A tryptophan in a loop is the landmark of this site: a broad, flat aromatic surface, with acidic residues and a phenylalanine close by in sequence. It belongs to the target, a methyltransferase type 11 domain-containing protein. The binder is a 66-residue minibinder of three helices and a C-terminal tail. All structures and binding effects described here are computed predictions; none is a measurement.

Target: MLVTSRSYAEYEAMFDLKELPESVLDCSGGGSSFTAEAAARGVDAIAVDPAYELAPAELVDTVRRSLPAGNGIVDEHQGSFVWHWYGEPARRDEMRIDAADRFLQDVTTSPERYVPGSLPDLPFPDRRFELVLCSHLLFTWADTFDRVWHLAALRELVRVADSEVRIFPLVIQGAGESVPFLPDVLAELDGVTCEIRKVPYEFQVGADEMLVITRT

Starting binder: VTYKELLEMIRKISKAIDDGTFNSESYKELQQVLKDYKEYRDENPDDERTKILLYLIYPFIFNFPF

Computed backbone of the complex, before any changes:
Amino acid sequence: MLVTSRSYAEYEAMFDLKELPESVLDCSGGGSSFTAEAAARGVDAIAVDPAYELAPAELVDTVRRSLPAGNGIVDEHQGSFVWHWYGEPARRDEMRIDAADRFLQDVTTSPERYVPGSLPDLPFPDRRFELVLCSHLLFTWADTFDRVWHLAALRELVRVADSEVRIFPLVIQGAGESVPFLPDVLAELDGVTCEIRKVPYEFQVGADEMLVITRT
Amino acid sequence: VTYKELLEMIRKISKAIDDGTFNSESYKELQQVLKDYKEYRDENPDDERTKILLYLIYPFIFNFPF
């Protein structure tokens, strides 16, 4: 299993976050420090990921091994990435190491914030969280998960959200191709409005937009 | 590709992850597995073994490392 550790600063840029609401879910949170840093700001923050089923020593090992694996991919595919947000590779590396360290500290001291689970069936009641975030799962893997799975996943994210869902990015991993069924699945969501917004973050070329789903 | 060939490629990637030897070459092989899975699924819509393949691919796709 590969587990990515993104920092709070990366989340702010990917999701264009300003002030956090009182409760937030990080869906597919991996080894991100977002939940720990949101909780330190007094937010009711939870992360959900299948990786949180792992025994503590196994989770530590998985997070640590995932850092160099990611660096190798970026080095091999430099034409697929832009550096205007990170500036340089050393800065990205430092941010990811710091995020992993903060995650591993918080999952150890406050394990209740890290709930095992996966889309399309999340272990939360209706409207549990004011804001729901999902990074690098939906649409990123549209060649692997089909239209039916995406619709079920979107409905589940909306179910657990009280106000808003944000999803980043909106292009397929690798070459950043568009998702053919994206407009169709958005049209099938009931009781919401959907908006695509440009965000400050870009690293995979063309991955600079998020989906905002708001309850009406 | 055949179901058996796809299984063998998936198992190779799983071994590289478990052994800590996953690298940029393993990543290229993973991209090929995902492409071959999509083609197999699309060409074989009634083959229930596509659910087995997806289950085996599932650990590769959470929180991809870029």
């Amino acid at each position: 299993m590969l587990v990515t550790s993104r920092s709070y600063a990366e989340y702010e840029a990917m999701f264009d976050l300003k002030e956090l609401p009182e409760s937030v879910l990080d869906c597919s949170g991996g080894g991100s420090s977002f939940t720990a840093e949101a909780a330190a700001r007094g937010v009711d923050a939870i992360a959900v990921d299948p990786a949180y089923e792992l025994a503590p020593a196994e989770l530590v090992d998985t997070v640590r091994r995932s850092l160099p694996a990611g660096n190798g991919i970026v080095d091999e595919h430099q034409g697929s990435f832009v550096w205007h947000w990170y500036g340089e590779p050393a800065r990205r590396d430092e941010m990811r190491i710091d995020a992993a360290d903060r995650f591993l500290q918080d999952v150890t001291t406050s394990p209740e914030r890290y709930v095992p689970g996966s889309l399309p069936d999340l272990p939360f009641p209706d409207r549990r969280f004011e804001l729901v975030l999902c990074s690098h799962l939906l649409f990123t893997w549209a060649d692997t998960f089909d239209r039916v799975w995406h619709l079920a996943a979107l409905r589940e994210l909306v179910r657990v959200a009280d106000s808003e869902v944000r999803i980043f990015p909106l292009v397929i991993q690798g070459a950043g191709e568009s998702v053919p069924f994206l407009p169709d699945v958005l049209a099938e969501l009931d009781g919401v409005t959907c908006e695509i917004r440009k965000v400050p973050y870009e690293f995979q070329v063309g991955a600079d937009e998020m989906l905002v789903i708001t309850r009406t | 590709v055949t179901y058996k060939e796809l299984l063998e490629m998936i198992r190779k990637i799983s071994k590289a992850i478990d052994d800590g030897t996953f690298n940029s070459e393993s990543y290229k092989e993973l991209q090929q597995v995902l492409k071959d899975y999509k083609e197999y699924r699309d060409e074989n819509p009634d083959d229930e073994r596509t659910k087995i393949l997806l289950y085996l691919i599932y650990p590769f796709i959470f929180n991809f490392p870029f």

The landmark is target Trp141. In the starting model, binder Leu34, Ile61 and Phe64 pack on it. Nearby, binder Tyr58 reaches target Ser118 and Leu119, while the binder's tail, residues 63 to 66, runs past the target's N-terminal residues and Ile73. Each mutant below is compared with the incumbent, the best design so far.

The first mutant is p.Ile17Gln + p.Ile61Val + p.Phe62Val. In the starting design, Ile17 on helix 1 packs on target Met1. On helix 3, Ile61 covers Trp141 and Phe145 and its backbone bonds to Trp141, while Phe62 packs on Pro50 and Leu137. Predicted affinity is much higher, and this mutant becomes the incumbent. Gln17 still packs on Met1 and its side chain now hydrogen-bonds to the Met1 backbone and to target Glu58 and Thr62. Val61 keeps its predecessor's contacts, and Val62 adds Ser28. A likely reason is that a polar side chain suits the exposed polar groups around Met1, though the three substitutions are not separated.

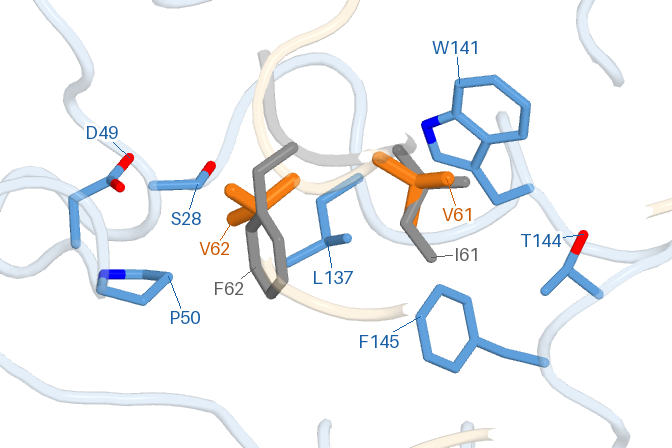
Close-up of p.Phe62Val and p.Ile61Val, with the old side chains in gray, the new ones in orange and target residues including Pro50, Leu137, Trp141 and Phe145 in blue. Throughout, dashed lines are the polar contacts of just the one model drawn; the text counts only contacts that most of the models share.

Next comes p.Leu54Ile + p.Pro65Trp. Leu54, on helix 3, packs on target Phe145; Pro65, in the tail, packs on Leu2 and Ile73. The modelled interface deteriorates, so the incumbent stays. Ile54 keeps Phe145 and adds Thr144, and Trp65 adds Gly70 along with backbone bonds to Thr4 and Arg92. These local gains do not explain the result. Elsewhere, binder Gln17 loses Thr62 and Phe22 loses Met1; the bulk of tryptophan may disturb the fit, but that is only an inference.

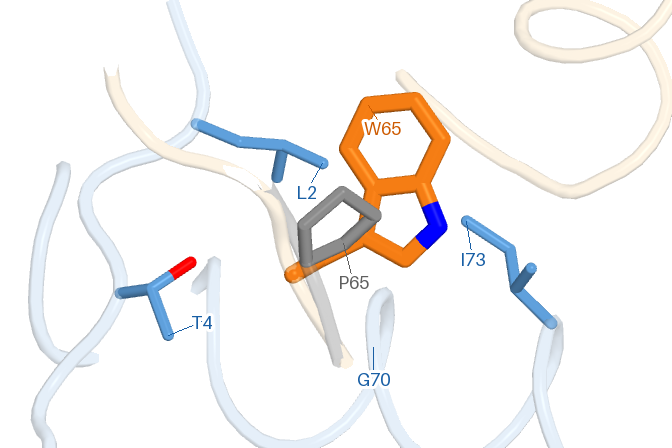
Close-up of p.Pro65Trp beside target Leu2, Thr4, Gly70 and Ile73.

The mutant p.Tyr27Phe + p.Asn63Gln + p.Phe64Asp changes helix 2 and the tail. Tyr27 packs on target Leu2 and Ile73. Asn63 packs on Val3, and its side chain bonds to the Thr4 backbone and to Asp49. Phe64 packs on His136, Thr140, Trp141 and Gln173, with backbone bonds to Thr4 and Arg6. The substitutions bring a predicted loss, and the incumbent is kept. Phe27 retains only Ile73. Gln63 exchanges its Asp49 bond for bonds to Arg6 and the Ser28 backbone. Asp64 bonds to Gln173 but no longer packs on Trp141, plausibly because a charged side chain is a poor partner for an aromatic face.

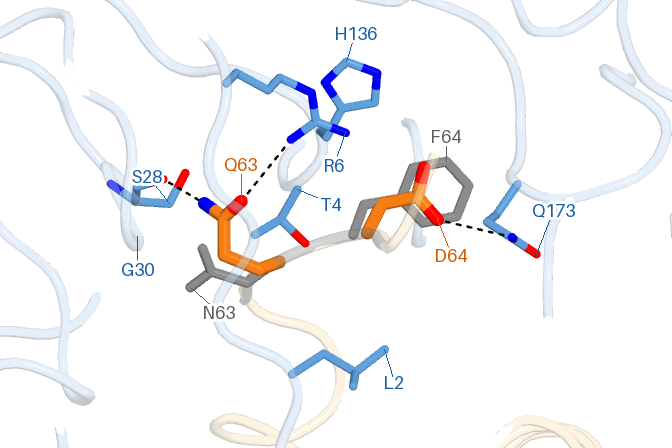
Close-up of p.Asn63Gln and p.Phe64Asp, with target Thr4, Arg6, Ser28, His136 and Gln173 among the residues drawn.

In p.Lys38Gln + p.Ile57Gln, the first substitution is on helix 2, where Lys38 lies against target Asp143, and the second is on helix 3, where Ile57 only grazes Thr144. Predicted affinity is far lower; the incumbent stands. The model gives no trustworthy placement for either glutamine, so new contacts cannot be read. Losing a positive charge beside an aspartate may contribute, but the pair of edits leaves this open.

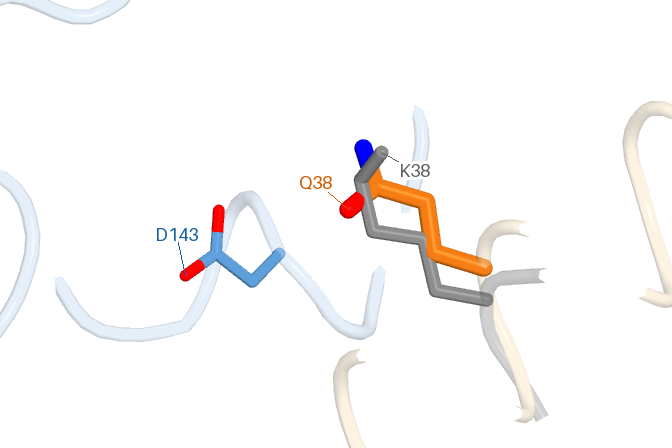
Close-up of p.Lys38Gln near target Asp143.

The mutant p.Leu54Phe + p.Asn63His + p.Phe64Leu returns to three positions already described: Leu54 on Phe145, Asn63 on Val3, Thr4 and Asp49, and Phe64 across Trp141 and its neighbours. The modelled interface is worse, and the incumbent is retained. Phe54 adds Trp149 to Phe145, and Leu64 preserves all the contacts of the phenylalanine. His63 keeps Asp49 and bonds to the backbones of Ser28 and Gly30, but gives up Val3 and Thr4. That exchange may be the cost, although no single substitution can be blamed.

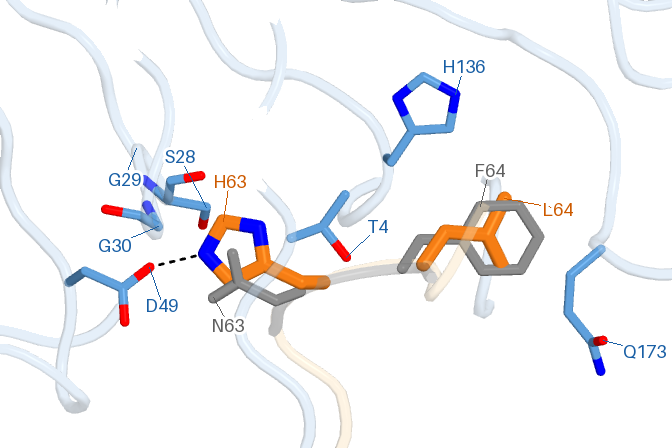
Close-up of p.Phe64Leu and p.Asn63His, with target Thr4, Ser28, Gly30, Asp49 and His136 among the residues shown.

In p.Pro59Val + p.Phe64Leu, Pro59 on helix 3 lies close to target Met1 and Pro50 with little real contact, and Phe64 is the same tail residue on Trp141. The result is a predicted gain, and this mutant becomes the incumbent. Val59 now packs on both Met1 and Pro50. Leu64 keeps Trp141 but loses its other contacts, including the backbone bonds to Thr4 and Arg6. Elsewhere, binder Asp18 bonds to the Met1 backbone and Ser24 to Glu76. The extra nonpolar contact from Val59 is a reasonable explanation, since Leu64 itself touches less than before.

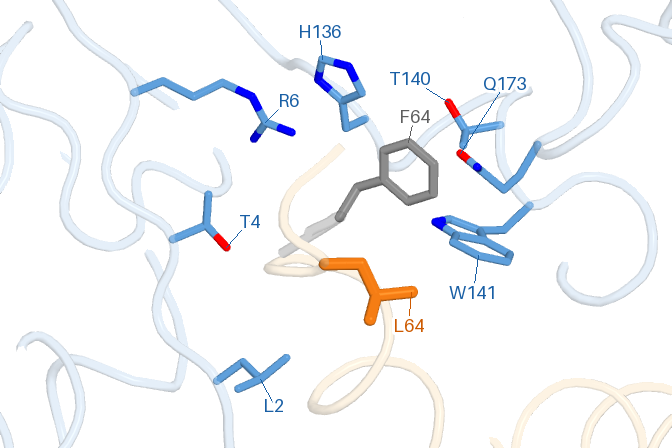
Close-up of p.Phe64Leu, with target Thr4, Arg6, His136, Trp141 and Gln173 among the residues drawn.

The mutant p.Asp18Asn + p.Phe22Met + p.Asn63Phe touches both ends of the binder. Asp18, on helix 1, bonds through its side chain to the Met1 backbone; Phe22, in the following loop, packs on Ile73; Asn63 packs on Leu2 and Val3 and bonds to Thr4 and Asp49. Predicted affinity drops sharply, leaving the incumbent in place. Asn18 keeps its bond and Met22 shifts to Leu2. Phe63 packs on Leu2, Val3 and Ala69 but loses every bond to Thr4 and Asp49. A nonpolar ring cannot replace the hydrogen bonds of the asparagine side chain, which is a likely part of the loss.

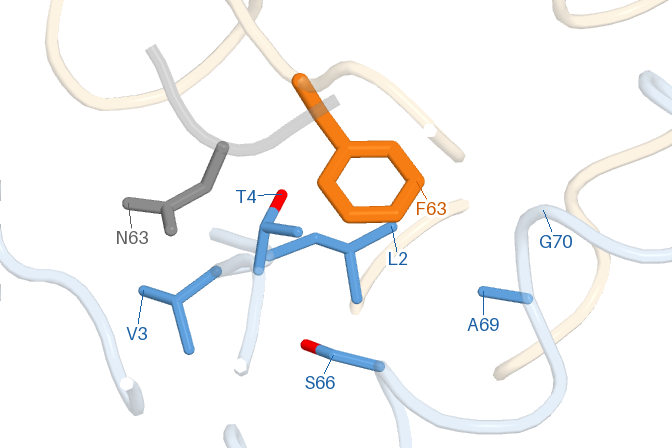
Close-up of p.Asn63Phe, with the old binder laid onto the new pose and target Leu2, Val3, Thr4 and Ala69 among the residues shown.

With p.Leu54His + p.Ile57Ala, two helix 3 residues change: Leu54, which packs on target Phe145, and Ile57, which packs on Thr144. The modelled interface improves, and this mutant takes over as the incumbent. His54 packs on both Phe145 and Trp149 and hydrogen-bonds to Trp149. Ala57 moves its contact to Phe145, and binder Tyr37 gains Phe145 too. Histidine can combine ring packing with a polar bond, which probably suits this aromatic pair, though the contribution of the alanine is not isolated.

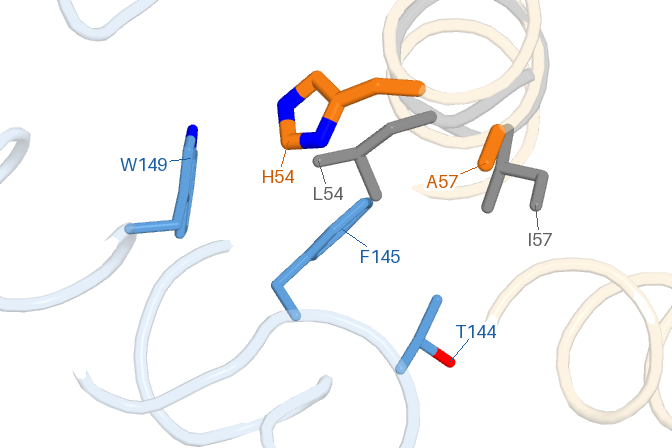
Close-up of p.Leu54His and p.Ile57Ala against target Thr144, Phe145 and Trp149.

The mutant p.Tyr27Leu + p.Asp47Thr pairs a contact residue with a bystander. Tyr27 packs on target Ile73; Asp47, in the loop between helices 2 and 3, has no steady contact with the target. There is a predicted loss, and the incumbent remains. Leu27 still packs on Ile73 and Thr47 touches nothing steadily, while Gln17 loses its bond to the Leu2 backbone. The smaller, non-aromatic side chain at 27 may matter, but the contacts explain little.

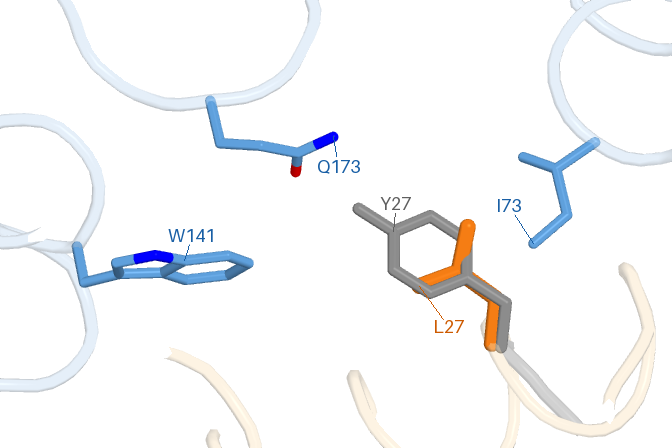
Close-up of p.Tyr27Leu near target Ile73, Trp141 and Gln173.

In p.Asn23Asp + p.Tyr37Phe + p.Asp46Gly, only Tyr37 has a substantial contact, packing from helix 2 on target Thr144 and Phe145. Asn23 merely brushes Ile73, and Asp46 is away from the target. Predicted affinity is lower, so the incumbent holds. Phe37 keeps Thr144 but loses Phe145; the other two positions behave as before. The lost packing on Phe145 is the clearest candidate, with the other substitutions not excluded.

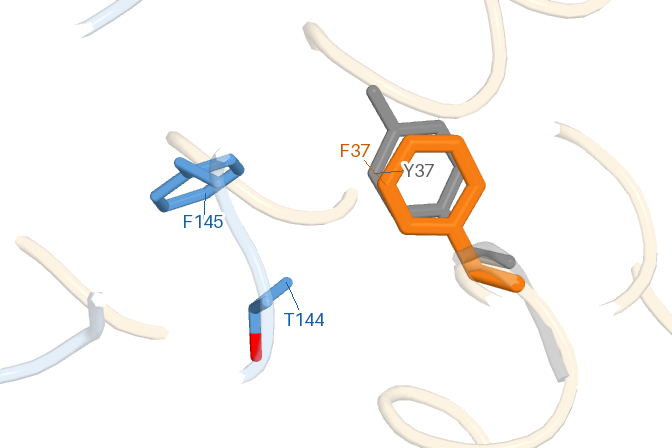
Close-up of p.Tyr37Phe facing target Thr144 and Phe145.

The mutant p.Gln31Met + p.Tyr37Phe + p.Lys51Ala tests Tyr37 in other company. Gln31 on helix 2 and Lys51 on helix 3 have no steady target contact, whereas Tyr37 packs on Thr144 and Phe145. The modelled interface deteriorates, and the incumbent is unchanged. Met31 gains Trp141, but Phe37 again loses Phe145, and His54 loses its bond to Trp149. One new nonpolar contact apparently does not repay these losses.

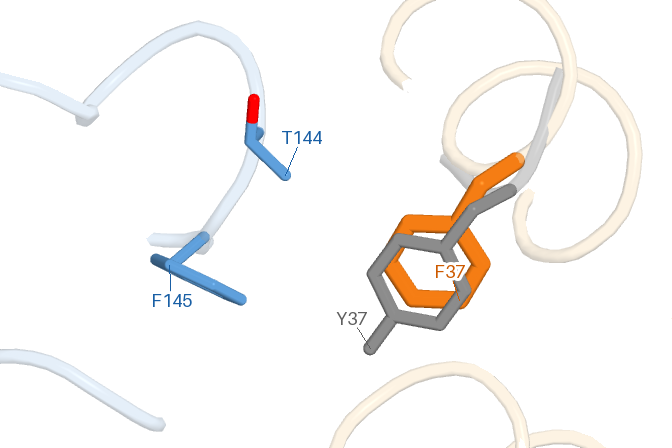
Close-up of p.Tyr37Phe, here combined with other substitutions, beside target Thr144 and Phe145.

In p.Asn23Leu + p.Tyr58Met, Asn23 is the loop residue brushing Ile73. Tyr58 is central on helix 3: it packs on target Pro50, Ser118, Leu119, Leu137 and Trp149, and its side chain bonds to the Leu119 backbone. A large predicted loss follows, and the incumbent stays. Neither new side chain has a reliable modelled position. Methionine lacks both the ring and the hydroxyl of tyrosine, a plausible cause that the double substitution cannot prove.

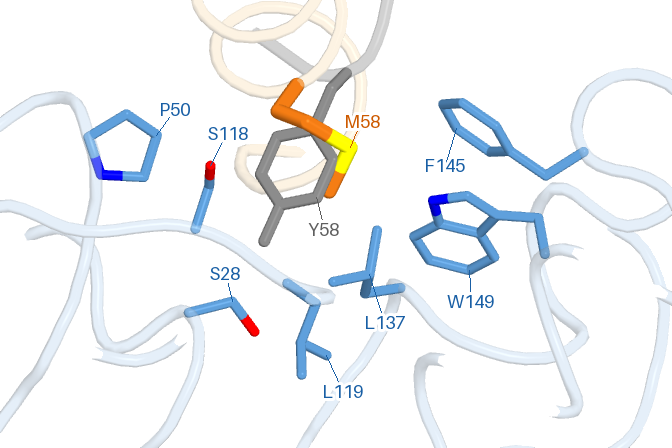
Close-up of p.Tyr58Met, with target Pro50, Ser118, Leu119, Leu137 and Trp149 among the residues drawn.

The mutant p.Tyr27Leu + p.Tyr37Phe + p.Tyr55Arg alters three tyrosines. Tyr27 packs on Ile73, Tyr37 on Thr144 and Phe145, and Tyr55, on helix 3, on Pro50. Predicted affinity is much lower; the incumbent is not displaced. Leu27 only skims Ile73 and Gln173, Phe37 has no steady contact, and Arg55 swaps Pro50 for a salt bridge with target Glu53. The new charge pair seems unable to offset the lost packing.

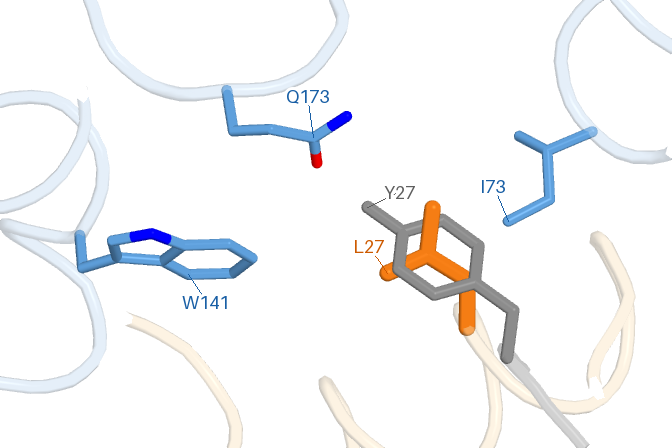
Close-up of p.Tyr27Leu, in the mutant that also changes two other tyrosines, near target Ile73, Trp141 and Gln173.

In p.Val59Ala + p.Phe66Asn, Val59 packs on Met1 and Pro50, while Phe66, the last residue, packs on target Ile73, Val74 and Phe81 and bonds through its backbone to Arg6. The modelled interface deteriorates severely, and the incumbent is kept. Ala59 hardly reaches Met1. Asn66 leaves its nonpolar neighbours for His136 and loses the Arg6 bond. Both changes reduce nonpolar contact, which fits the result without dividing the blame.

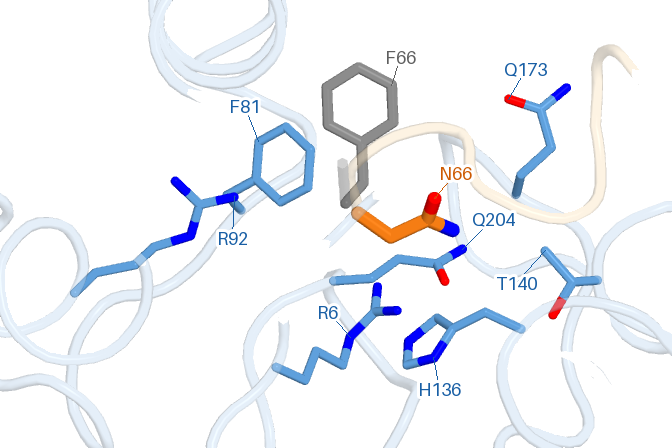
Close-up of p.Phe66Asn, with target Arg6, Phe81, Arg92 and His136 among the residues shown.

The mutant p.Gln17Tyr + p.Val62Tyr enlarges two side chains. Gln17 packs on Met1 and Leu2 and bonds to both backbones; Val62, on helix 3, packs on Ser28 and Leu137. Predicted affinity falls steeply, and the incumbent survives. No dependable placement emerges for either tyrosine. Their size may be hard to accommodate, but the model shows no contacts that would confirm it.

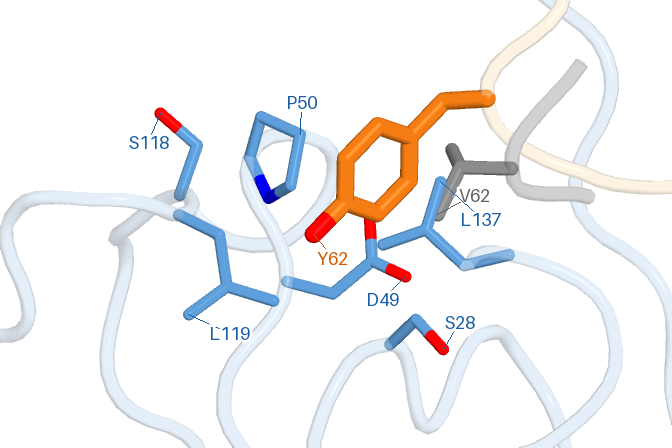
Close-up of p.Val62Tyr around target Ser28, Pro50, Leu119 and Leu137.

The overall best is therefore the mutant that introduces His54 and Ala57, which also carries Gln17, Val59, Val61, Val62 and Leu64. Its predicted affinity is far higher than that of the starting design.

Final binder: VTYKELLEMIRKISKAQDDGTFNSESYKELQQVLKDYKEYRDENPDDERTKILHYLAYVFVVNLPF

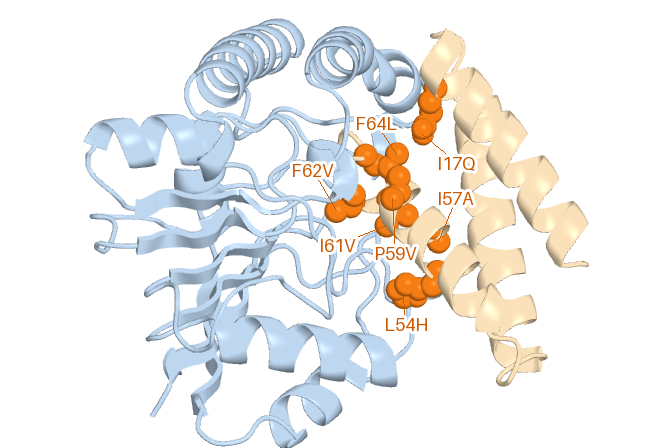
The whole final complex, with the target in pale blue, the binder in pale orange and the side chains that differ from the start as orange spheres.

The predictions favor a binder that puts a nonpolar side chain from its tail on target Trp141. Leucine at 64 serves in the final design, while aspartate appears only in a weaker mutant. Around Phe145 and Trp149, histidine at 54 is favored, with small alanine at 57; isoleucine or phenylalanine at 54 and glutamine at 57 occur in losing combinations. Tyrosines at 27, 37, 55 and 58 are worth keeping, most clearly Tyr58 for its many contacts, although none is tested alone.

Near the target's N-terminus, position 17 favors a polar glutamine and position 59 a valine that fills the space by Met1 and Pro50. Position 62 favors compact valine over tyrosine. Asn63 should keep its bonds to Thr4 and Asp49, since glutamine, histidine and phenylalanine there all accompany losses. Phe66 suits the nonpolar patch of Ile73, Val74 and Phe81, and Lys38 is a sensible partner for Asp143. What to avoid is charge against Trp141, extra bulk at 17, 62 or 65, and trading tail hydrogen bonds for grease. Because most substitutions arrive together, these are preferences for the next design, not proven rules.